# Fitting a helical minibinder to DNA polymerase beta

The site on DNA polymerase beta from Halobacteria posed a problem of mixed chemistry. Its helices placed leucine and isoleucine side chains among glutamates, aspartates and arginines, so a partner had to cover nonpolar surface without stranding charged groups away from water.

Target sequence: MEDVLEVLIDQPYATYSMSELASLTGANQGTISKAVRLLSELDVVETTKDGRAQQVQINRERLTKPDPVLSIPQSEFHKPVQAFLQRAQEELDALVGVVLFGSVARGEADRTSDIDLLVIVDKDRTTARRTVQSVVSDLEDQRFEENRYTYQPLVESTDSVQRIGDQLRPQFNDGLTLVGSDQLSELRTEVYADE

An 85-residue minibinder faced this site with its first and third helices.

Starting binder sequence: MSEYEKQKRALLYIVEFAWYLVERGYPTNLSKEEAKRLFRRFLRDELGIQDEKELDFWVDMFSEFFRVFRALRRFQKDEKERANQ

Co-folded model of the target and the binder:
């Protein structure tokens, strides 16, 4: 797997067939096929058909922009969480961060689990809460690959996090940062500082 | 968690860590030991992993995939130079 990735990264605009990758790495095609499948599941590589053979190329966009949604352990939550993030980033003007927490973040969710989200804005928590509730209402009416999902947003401002930060430690402890910023990193540091 | 899922998650963390280093302006030529210490901090501070045994596990996986990390940092350096020139 490492050798395949190195070949693709060294020539990021080139495409390779499975047999070319096998020749360049010295691995058999079964090993190459397994590596390419794993890398494709992570969106690290792209595969296309060029006539009779699969062609493999590094996914330059994936490697130049993070997609923290893919770090969610259970892939069934990737699309519904991504949909929330897209709406939040479009509709919230002063978004500081989004942290996924709870059973979904830990990979322990079941069919009854909520998608627990801490949403931090720089100003106007009341407006942000209203916007988030509207987003959640729309998304709860949608299906993602046959399923509907329930969201549990906790909307805070930077000022309220500084005031009640000790109550937010569990969310920061177990959470996955889905939208980050320098402000969020500073708030996390303050939450864990001497209290 | 299966060996496949562990490798998949480790690779995801390494990709996100490489981006974290770009965003914060870290040099591309970090030593292996410096990179391991920063990766542990990244897991703790950005991903919220607090269990010391779990941190040790992911740092060990990072060490096993260090060639991947170096290749990603080289790629990011090359892309930055291309965009800035």
């Amino acid at each position: 797997m490492e050798d395949v990735l190195e070949v693709l990264i060294d020539q990021p605009y080139a495409t390779y067939s499975m047999s070319e990758l096998a020749s360049l790495t010295g691995a058999n095609q079964g090993t190459i096929s397994k590596a390419v499948r794993l890398l494709s599941e992570l969106d690290v590589v792209e595969t296309t058909k060029d006539g009779r053979a699969q062609q493999v190329q590094i996914n330059r966009e994936r490697l130049t922009k993070p997609d923290p949604v893919l770090s969610i352990p259970q892939s069934e939550f990737h699309k519904p969480v991504q949909a929330f993030l897209q709406r939040a980033q479009e509709e919230l003007d002063a978004l500081v961060g989004v942290v996924l927490f709870g059973s979904v973040a830990r990979g322990e969710a079941d069919r009854t689990s909520d998608i627990d989200l801490l949403v931090i804005v720089d100003k106007d928590r009341t407006t942000a809460r209203r916007t988030v509730q509207s987003v959640v209402s729309d998304l709860e009416d949608q299906r993602f690959e046959e399923n509907r999902y329930t969201y549990q947003p906790l909307v805070e401002s930077t000022d309220s996090v500084q005031r009640i930060g000790d109550q937010l430690r569990p969310q920061f402890n177990d959470g996955l940062t889905l939208v980050g910023s320098d402000q969020l990193s500073e708030l996390r540091t303050e939450v864990y500082a001497d209290e | 968690m299966s060996e496949y899922e562990k490798q998949k998650r480790a690779l995801l963390y390494i990709v996100e860590f490489a981006w974290y280093l770009v965003e914060r302006g870290y040099p591309t030529n970090l030593s292996k030991e410096e990179a391991k210490r920063l990766f542990r901090r990244f897991l703790r501070d950005e991903l919220g992993i607090q269990d010391e045994k779990e941190l040790d596990f992911w740092v060990d996986m990072f060490s096993e995939f260090f060639r991947v990390f170096r290749a990603l940092r080289r790629f990011q350096k090359d892309e930055k130079e291309r965009a800035n020139q």

All structures and shifts in binding described here came from computation, not experiment. Each mutant was made from the best design so far and compared with it, and every change was to the binder.

## 1. Leu11 to Tyr

With Leu11 changed to Tyr, the starting design was predicted to remain the better binder. Leu11, in the first helix, had rested against the target's Met1 and Leu42. The mutant could not be placed reliably, perhaps because a bulky phenol suited that nonpolar patch poorly. Leu11 stayed.

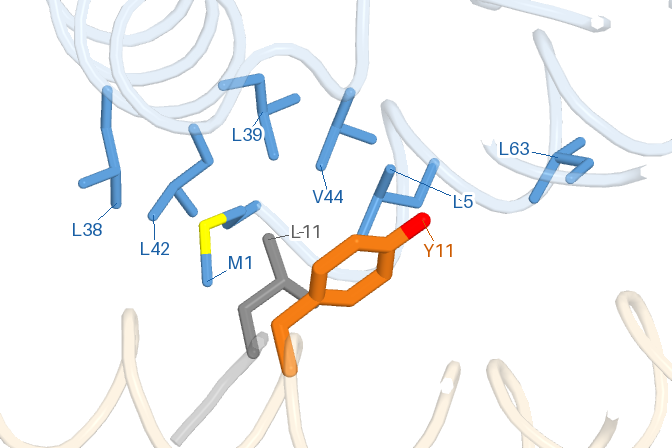
Leu11 (gray) to Tyr (orange), with target residues in blue, including Met1, Leu38 and Leu42. Only one of the repeated predictions is pictured each time, with dashes for its possible hydrogen bonds; only those that persist from model to model count as bonds in the text.

## 2. Phe66 to Ser

As for Phe66 to Ser, predicted binding was about the same as before. Either side chain, on the third helix, only grazed the target's Glu2, suggesting that the ring added little to the interface. The binder's Arg67 and Val68 gained backbone hydrogen bonds to Glu2 without evident benefit, and Phe66 was kept.

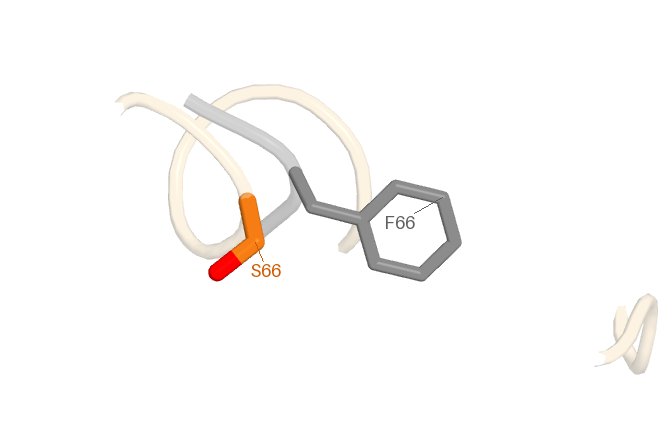
Phe66 to Ser, with no target residue near enough to be drawn.

## 3. Phe75 to Ile

The binder with Phe75 changed to Ile was computed to match the starting design. From the third helix, phenylalanine had covered the target's Ile9, Pro12, Arg60, Leu63 and Thr64. Isoleucine gave up Pro12 and Thr64 but reached Ile58, so a smaller hydrocarbon apparently served as well as a ring. The change was not adopted.

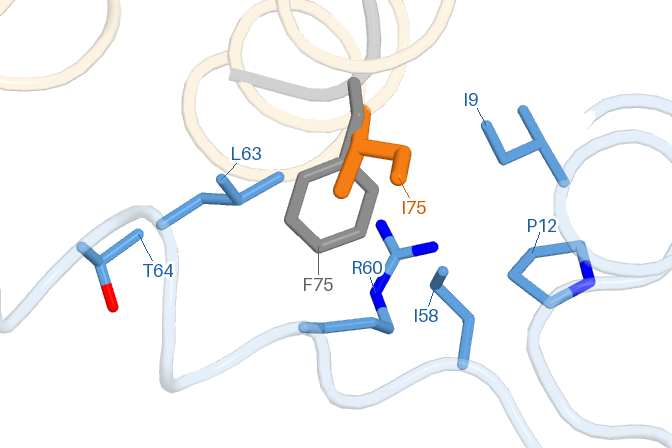
Phe75 to Ile, among target residues including Ile9, Ile58, Arg60 and Leu63.

## 4. Arg9 to Ser and Phe75 to Asp

According to the prediction, the mutant combining Arg9 to Ser with Phe75 to Asp bound worse than the starting design. No dependable binding geometry emerged. The binder's Arg9 had held no steady target contact, making a carboxylate in the largely nonpolar surroundings of position 75 the likelier cause, though the changes were not separated. Both were dropped.

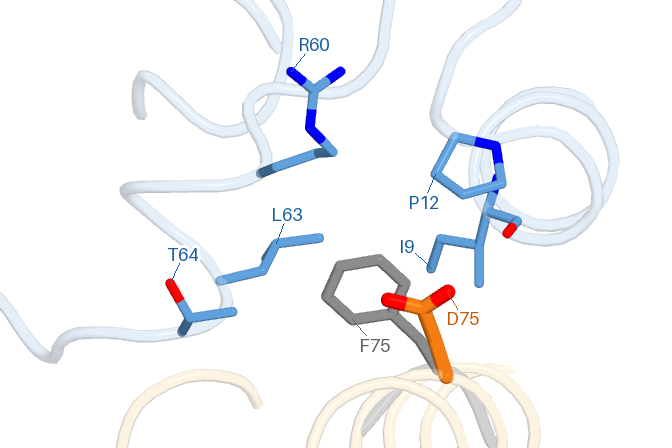
Phe75 to Asp, overlaid on the earlier pose beside the target's Ile9, Pro12 and Leu63.

## 5. Glu16 to His

Once Glu16 was changed to His, the starting design was predicted to be outperformed. This first-helix position exchanged a salt bridge with the target's Arg62 for packing against its Ser71. Exposed ion pairs often barely repay the cost of shedding water, but the contacts alone did not explain the gain. This mutant became the best design so far.

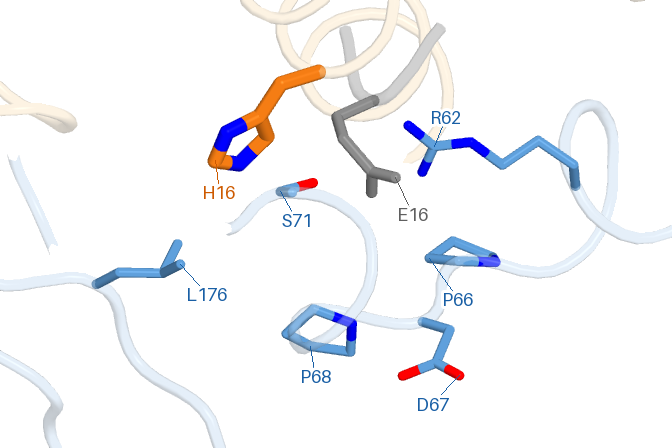
Glu16 to His, near the target's Arg62, Pro66 and Ser71.

## 6. Val15 to Glu

In the case of Val15 to Glu, modelled binding was looser. Valine, in the first helix, had only brushed the target's Val44 and Arg62, whereas glutamate formed a salt bridge with Arg62. However, the binder's Tyr4 and Lys8 lost their polar bonds to the target's Glu41, and Leu11 left the target's Met1. The new ion pair seemingly cost more than it returned, and Val15 remained.

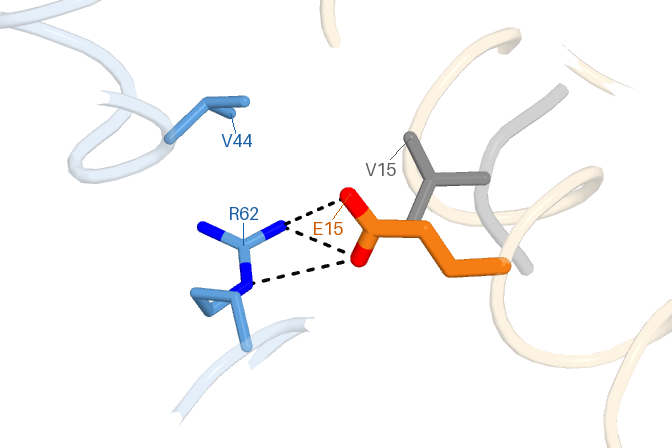
Val15 to Glu, with the target's Val44 and Arg62.

## 7. Tyr4 to Asn and Glu46 to Lys

The binder carrying Tyr4 to Asn and Glu46 to Lys was predicted to fall far short of the best design so far. Its placement was uncertain. Tyr4 had lain against the target's Leu38 and hydrogen-bonded to its Glu41, while Glu46, in the second helix, scarcely reached the target's Gly175. Losing the ring was a plausible but unisolated cause. Neither change was kept.

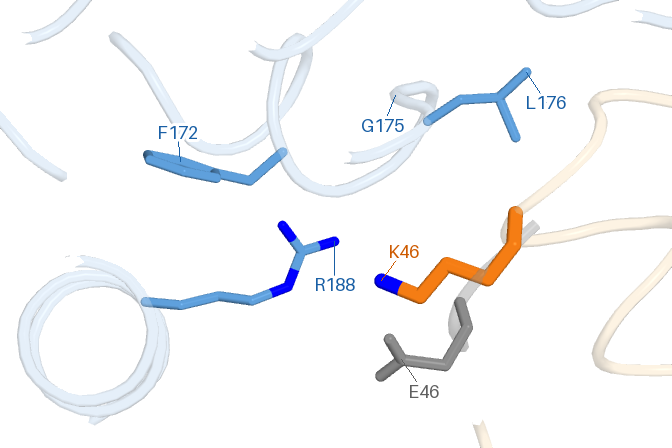
Glu46 to Lys, near the target's Phe172, Gly175, Leu176 and Arg188.

## 8. Trp19 to Leu

By the prediction, the Trp19 to Leu mutant bound far better than the best design so far. The indole had touched the target's Arg62, Pro66 and Asp67 and hydrogen-bonded to the Arg62 backbone. Leucine settled instead on the target's Leu63 and Thr64, while the binder's Tyr4 and Glu79 gained hydrogen bonds to the target's Leu38 backbone and Tyr13, respectively. A compact side chain on the first helix may have let both helices seat better. Leu19 was carried forward.

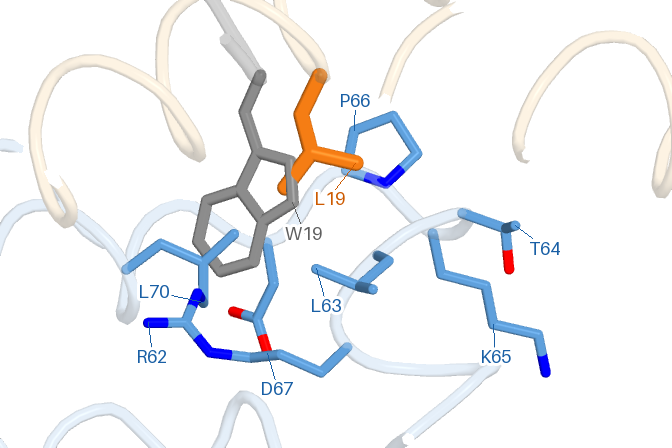
Trp19 to Leu, beside the target's Arg62, Leu63, Thr64 and Pro66.

## 9. Lys8 to Leu

With Lys8 changed to Leu, the best design so far was expected to remain much the better binder. This first-helix lysine had laid its methylene groups against the target's Leu38 and Leu42 and paired its charge with Glu41. Leucine offered hydrocarbon without the charge, which may explain why no convincing complex was found. Lys8 stayed.

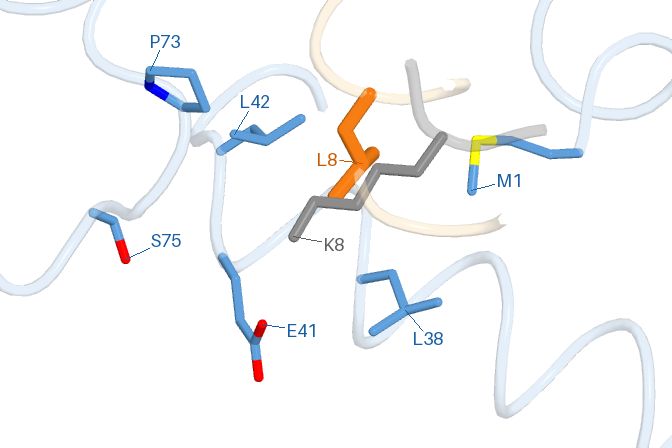
Lys8 to Leu, with the target's Leu38, Glu41 and Leu42.

## 10. His16 to Glu and Phe75 to Leu

For His16 to Glu together with Phe75 to Leu, computed binding was tighter. Glu16 gave up histidine's hydrogen bond and packing with the target's Ser71, restored the salt bridge to Arg62 and touched Leu70. Leu75 still covered the target's Ile9, Pro12, Leu63 and Thr64, but not Arg60. Histidine had earlier been preferred, but in a binder bearing Trp19, so neither change could be credited alone. Both were retained.

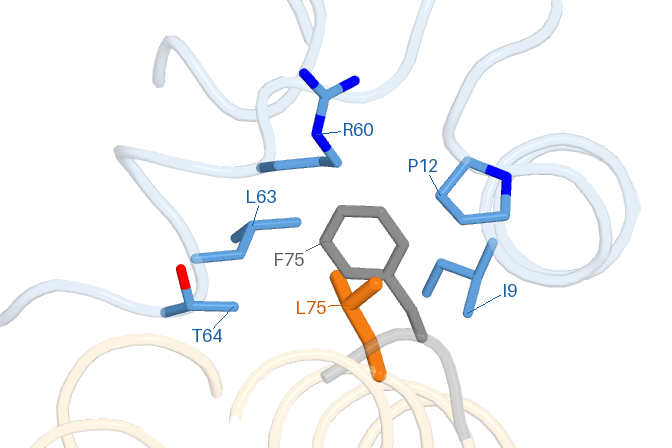
Phe75 to Leu, among the target's Ile9, Pro12, Arg60, Leu63 and Thr64.

## 11. Tyr4 to Val

The binder with Tyr4 changed to Val was predicted to underperform the best design so far. Near the start of the first helix, tyrosine had reached both Leu38 and Glu41 of the target. Valine made no hydrogen bond and only skimmed Leu38, probably being too short to span the gap. Tyr4 was kept.

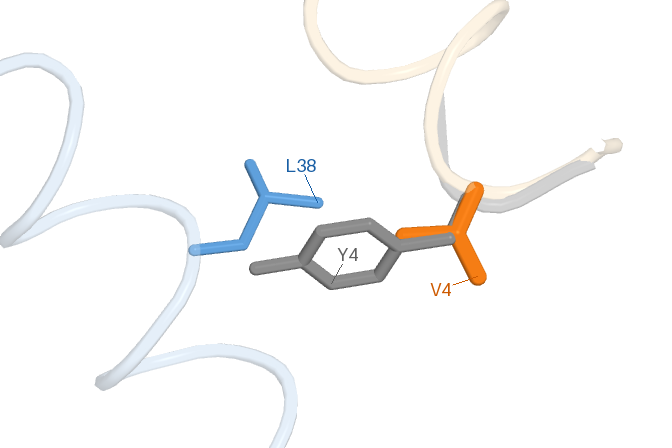
Tyr4 to Val beside the target's Leu38, with the old binder overlaid on the new pose.

## 12. Leu19 to Phe

According to the prediction, the Leu19 to Phe mutant bound worse. Phenylalanine kept leucine's contacts with the target's Leu63, Thr64 and Pro66 and added Lys65, but the binder shifted. Its Leu12 left the target's Leu42, and its Glu16 lost the salt bridge to Arg62. As with tryptophan, an aromatic ring here seemed to hinder seating elsewhere. Leu19 remained.

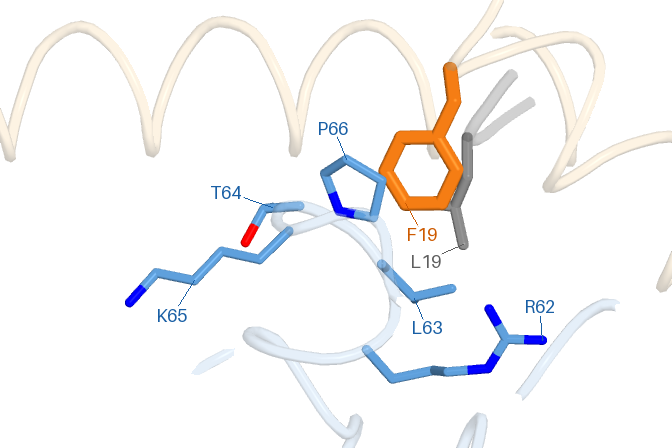
Leu19 to Phe, along the target's segment from Arg62 to Pro66.

## 13. Ala71 to Leu

When Ala71 was changed to Leu, the best design so far was predicted to be surpassed. Alanine, in the third helix, had touched the target's Ile9, whereas leucine extended to its Leu5 and Glu6. The binder's Arg67 gained packing and a salt bridge with the target's Glu2, and Val68 reached the target's Met1. Fuller coverage of this end of the target plausibly outweighed packing lost by the binder's Leu11 and Phe65. Leu71 was adopted.

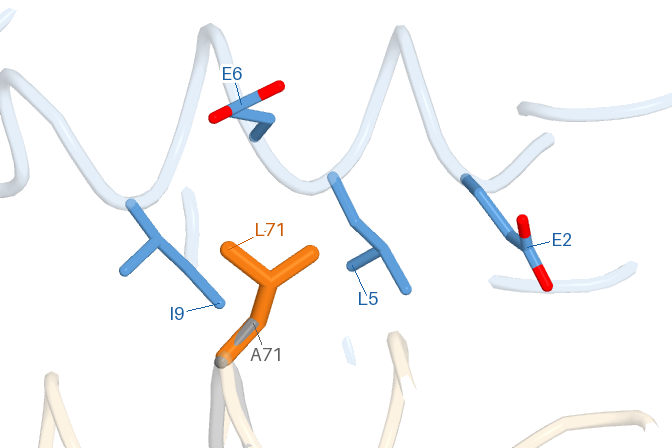
Ala71 to Leu near the target's Glu2, Leu5, Glu6 and Ile9, with the old binder overlaid on the new pose.

## 14. Gln76 to Met

As for Gln76 to Met, modelled binding was far looser. This third-helix glutamine had hydrogen-bonded to the backbone of the target's Leu63 and leaned on Thr64. Methionine merely touched Leu63, and the binder moved, giving up packing at the target's Met1, Leu38 and Pro66. The amide probably helped hold the binder in register, as a thioether could not. Gln76 stayed.

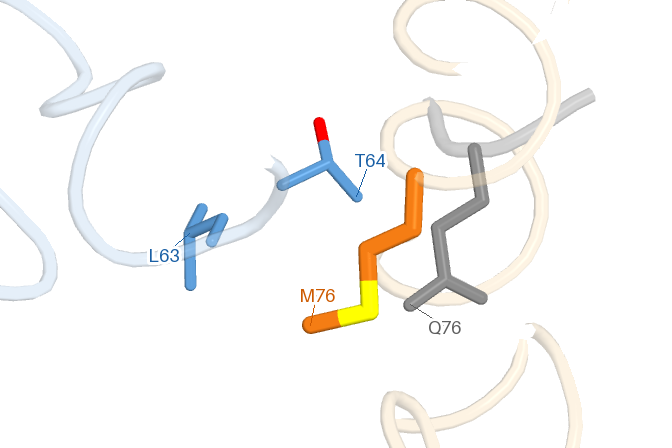
Gln76 to Met beside the target's Leu63 and Thr64, with the old binder overlaid on the new pose.

## 15. Glu79 to Met

The binder with Glu79 changed to Met roughly equalled the best design so far in predicted binding. Late in the third helix, methionine lost glutamate's hydrogen bond to the target's Tyr13, but still lay against Tyr13, Arg60 and Thr64 and added Pro12. Extra nonpolar contact may have offset the lost bond. Glu79 was kept.

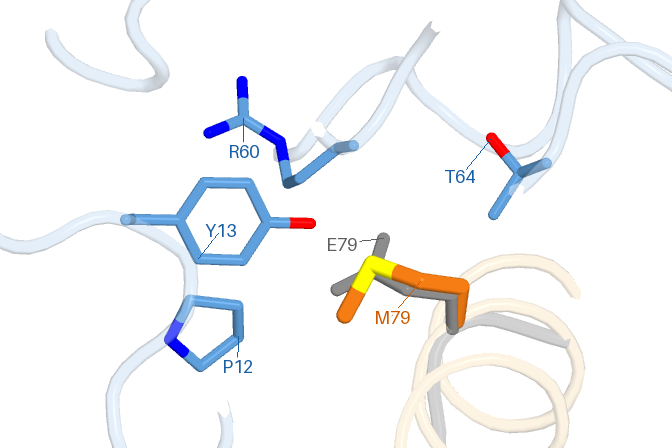
Glu79 to Met near the target's Pro12, Tyr13, Arg60 and Thr64, with the old binder overlaid on the new pose.

## 16. Tyr4 to Phe and Phe65 to Gln

By the prediction, the mutant combining Tyr4 to Phe with Phe65 to Gln bound much like the best design so far. Phe4 lacked the hydrogen bond to the target's Glu41 but spread across its Lys34, Arg37, Leu38 and Glu41. Gln65 hardly met the target's Met1, where phenylalanine had packed. The ring at position 4 may have mattered more than the hydroxyl, although opposing effects could have cancelled. Neither change was adopted.

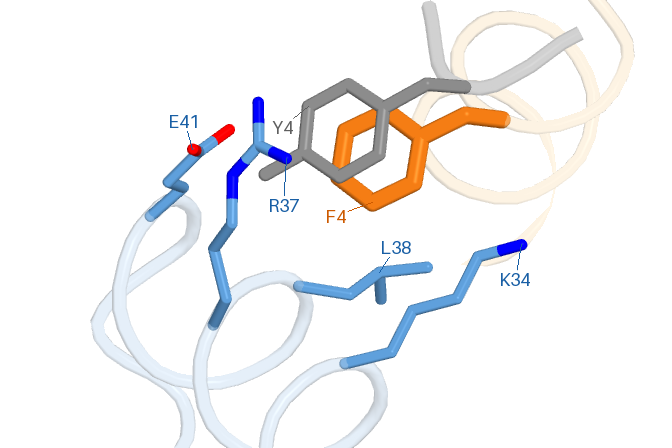
Tyr4 to Phe, with the target's Lys34, Arg37, Leu38 and Glu41.

## 17. Lys80 to Arg

With Lys80 changed to Arg, the best design so far was predicted to be about matched. Lysine had touched the target's Ser181 and formed a salt bridge with its Asp182, while arginine found no lasting partner. That ion pair near the end of the third helix therefore appeared dispensable. Lys80 remained.

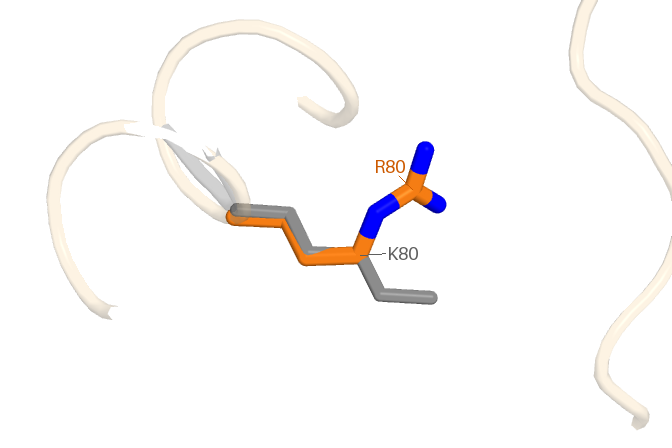
Lys80 to Arg, with the old binder overlaid on the new pose and no target residue near enough to be drawn.

## The best design and what the predictions favored

Mutant 13 was the best overall. It differed from the start by Trp19 to Leu, Ala71 to Leu and Phe75 to Leu, position 16 having returned to glutamate. It was predicted to bind far better than the starting design, through a confidently modelled interface.

Final binder sequence: MSEYEKQKRALLYIVEFALYLVERGYPTNLSKEEAKRLFRRFLRDELGIQDEKELDFWVDMFSEFFRVFRLLRRLQKDEKERANQ

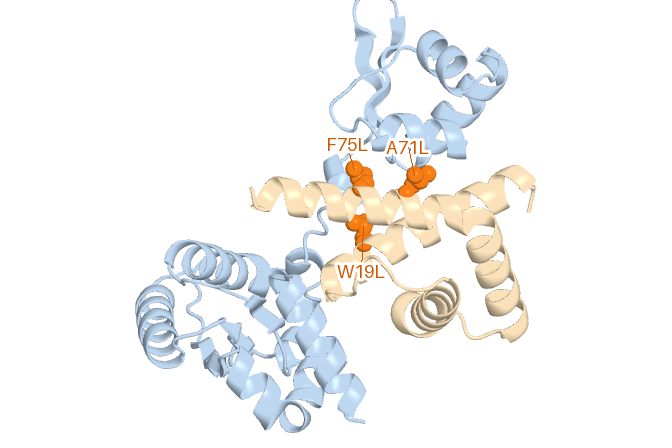
The final complex, with the target pale blue, the binder pale orange and the side chains that differ from the start as orange spheres.

On the binder's first helix, the predictions favored an aromatic ring at position 4 and lysine at 8, facing the target's Leu38 and Glu41. They favored leucine at 11, against the target's Met1 and Leu42, and at 19, against its Leu63 and Thr64.

On the third helix, they favored leucine over alanine at 71, a nonpolar side chain at 75 over the target's Ile9 and Leu63, and glutamine at 76 to bond with the target's backbone. The binder's Arg67 and Arg74 met the target's acidic first helix, though neither was varied. Positions 66, 79 and 80 tolerated the replacements tried.

The predictions disfavored aromatic bulk at binder positions 11 and 19, a short side chain at 4, and a carboxylate at 15 or, probably, 75. Among single changes, the heaviest predicted losses came from replacing Lys8 or Gln76 with a nonpolar side chain that could not make its polar bond.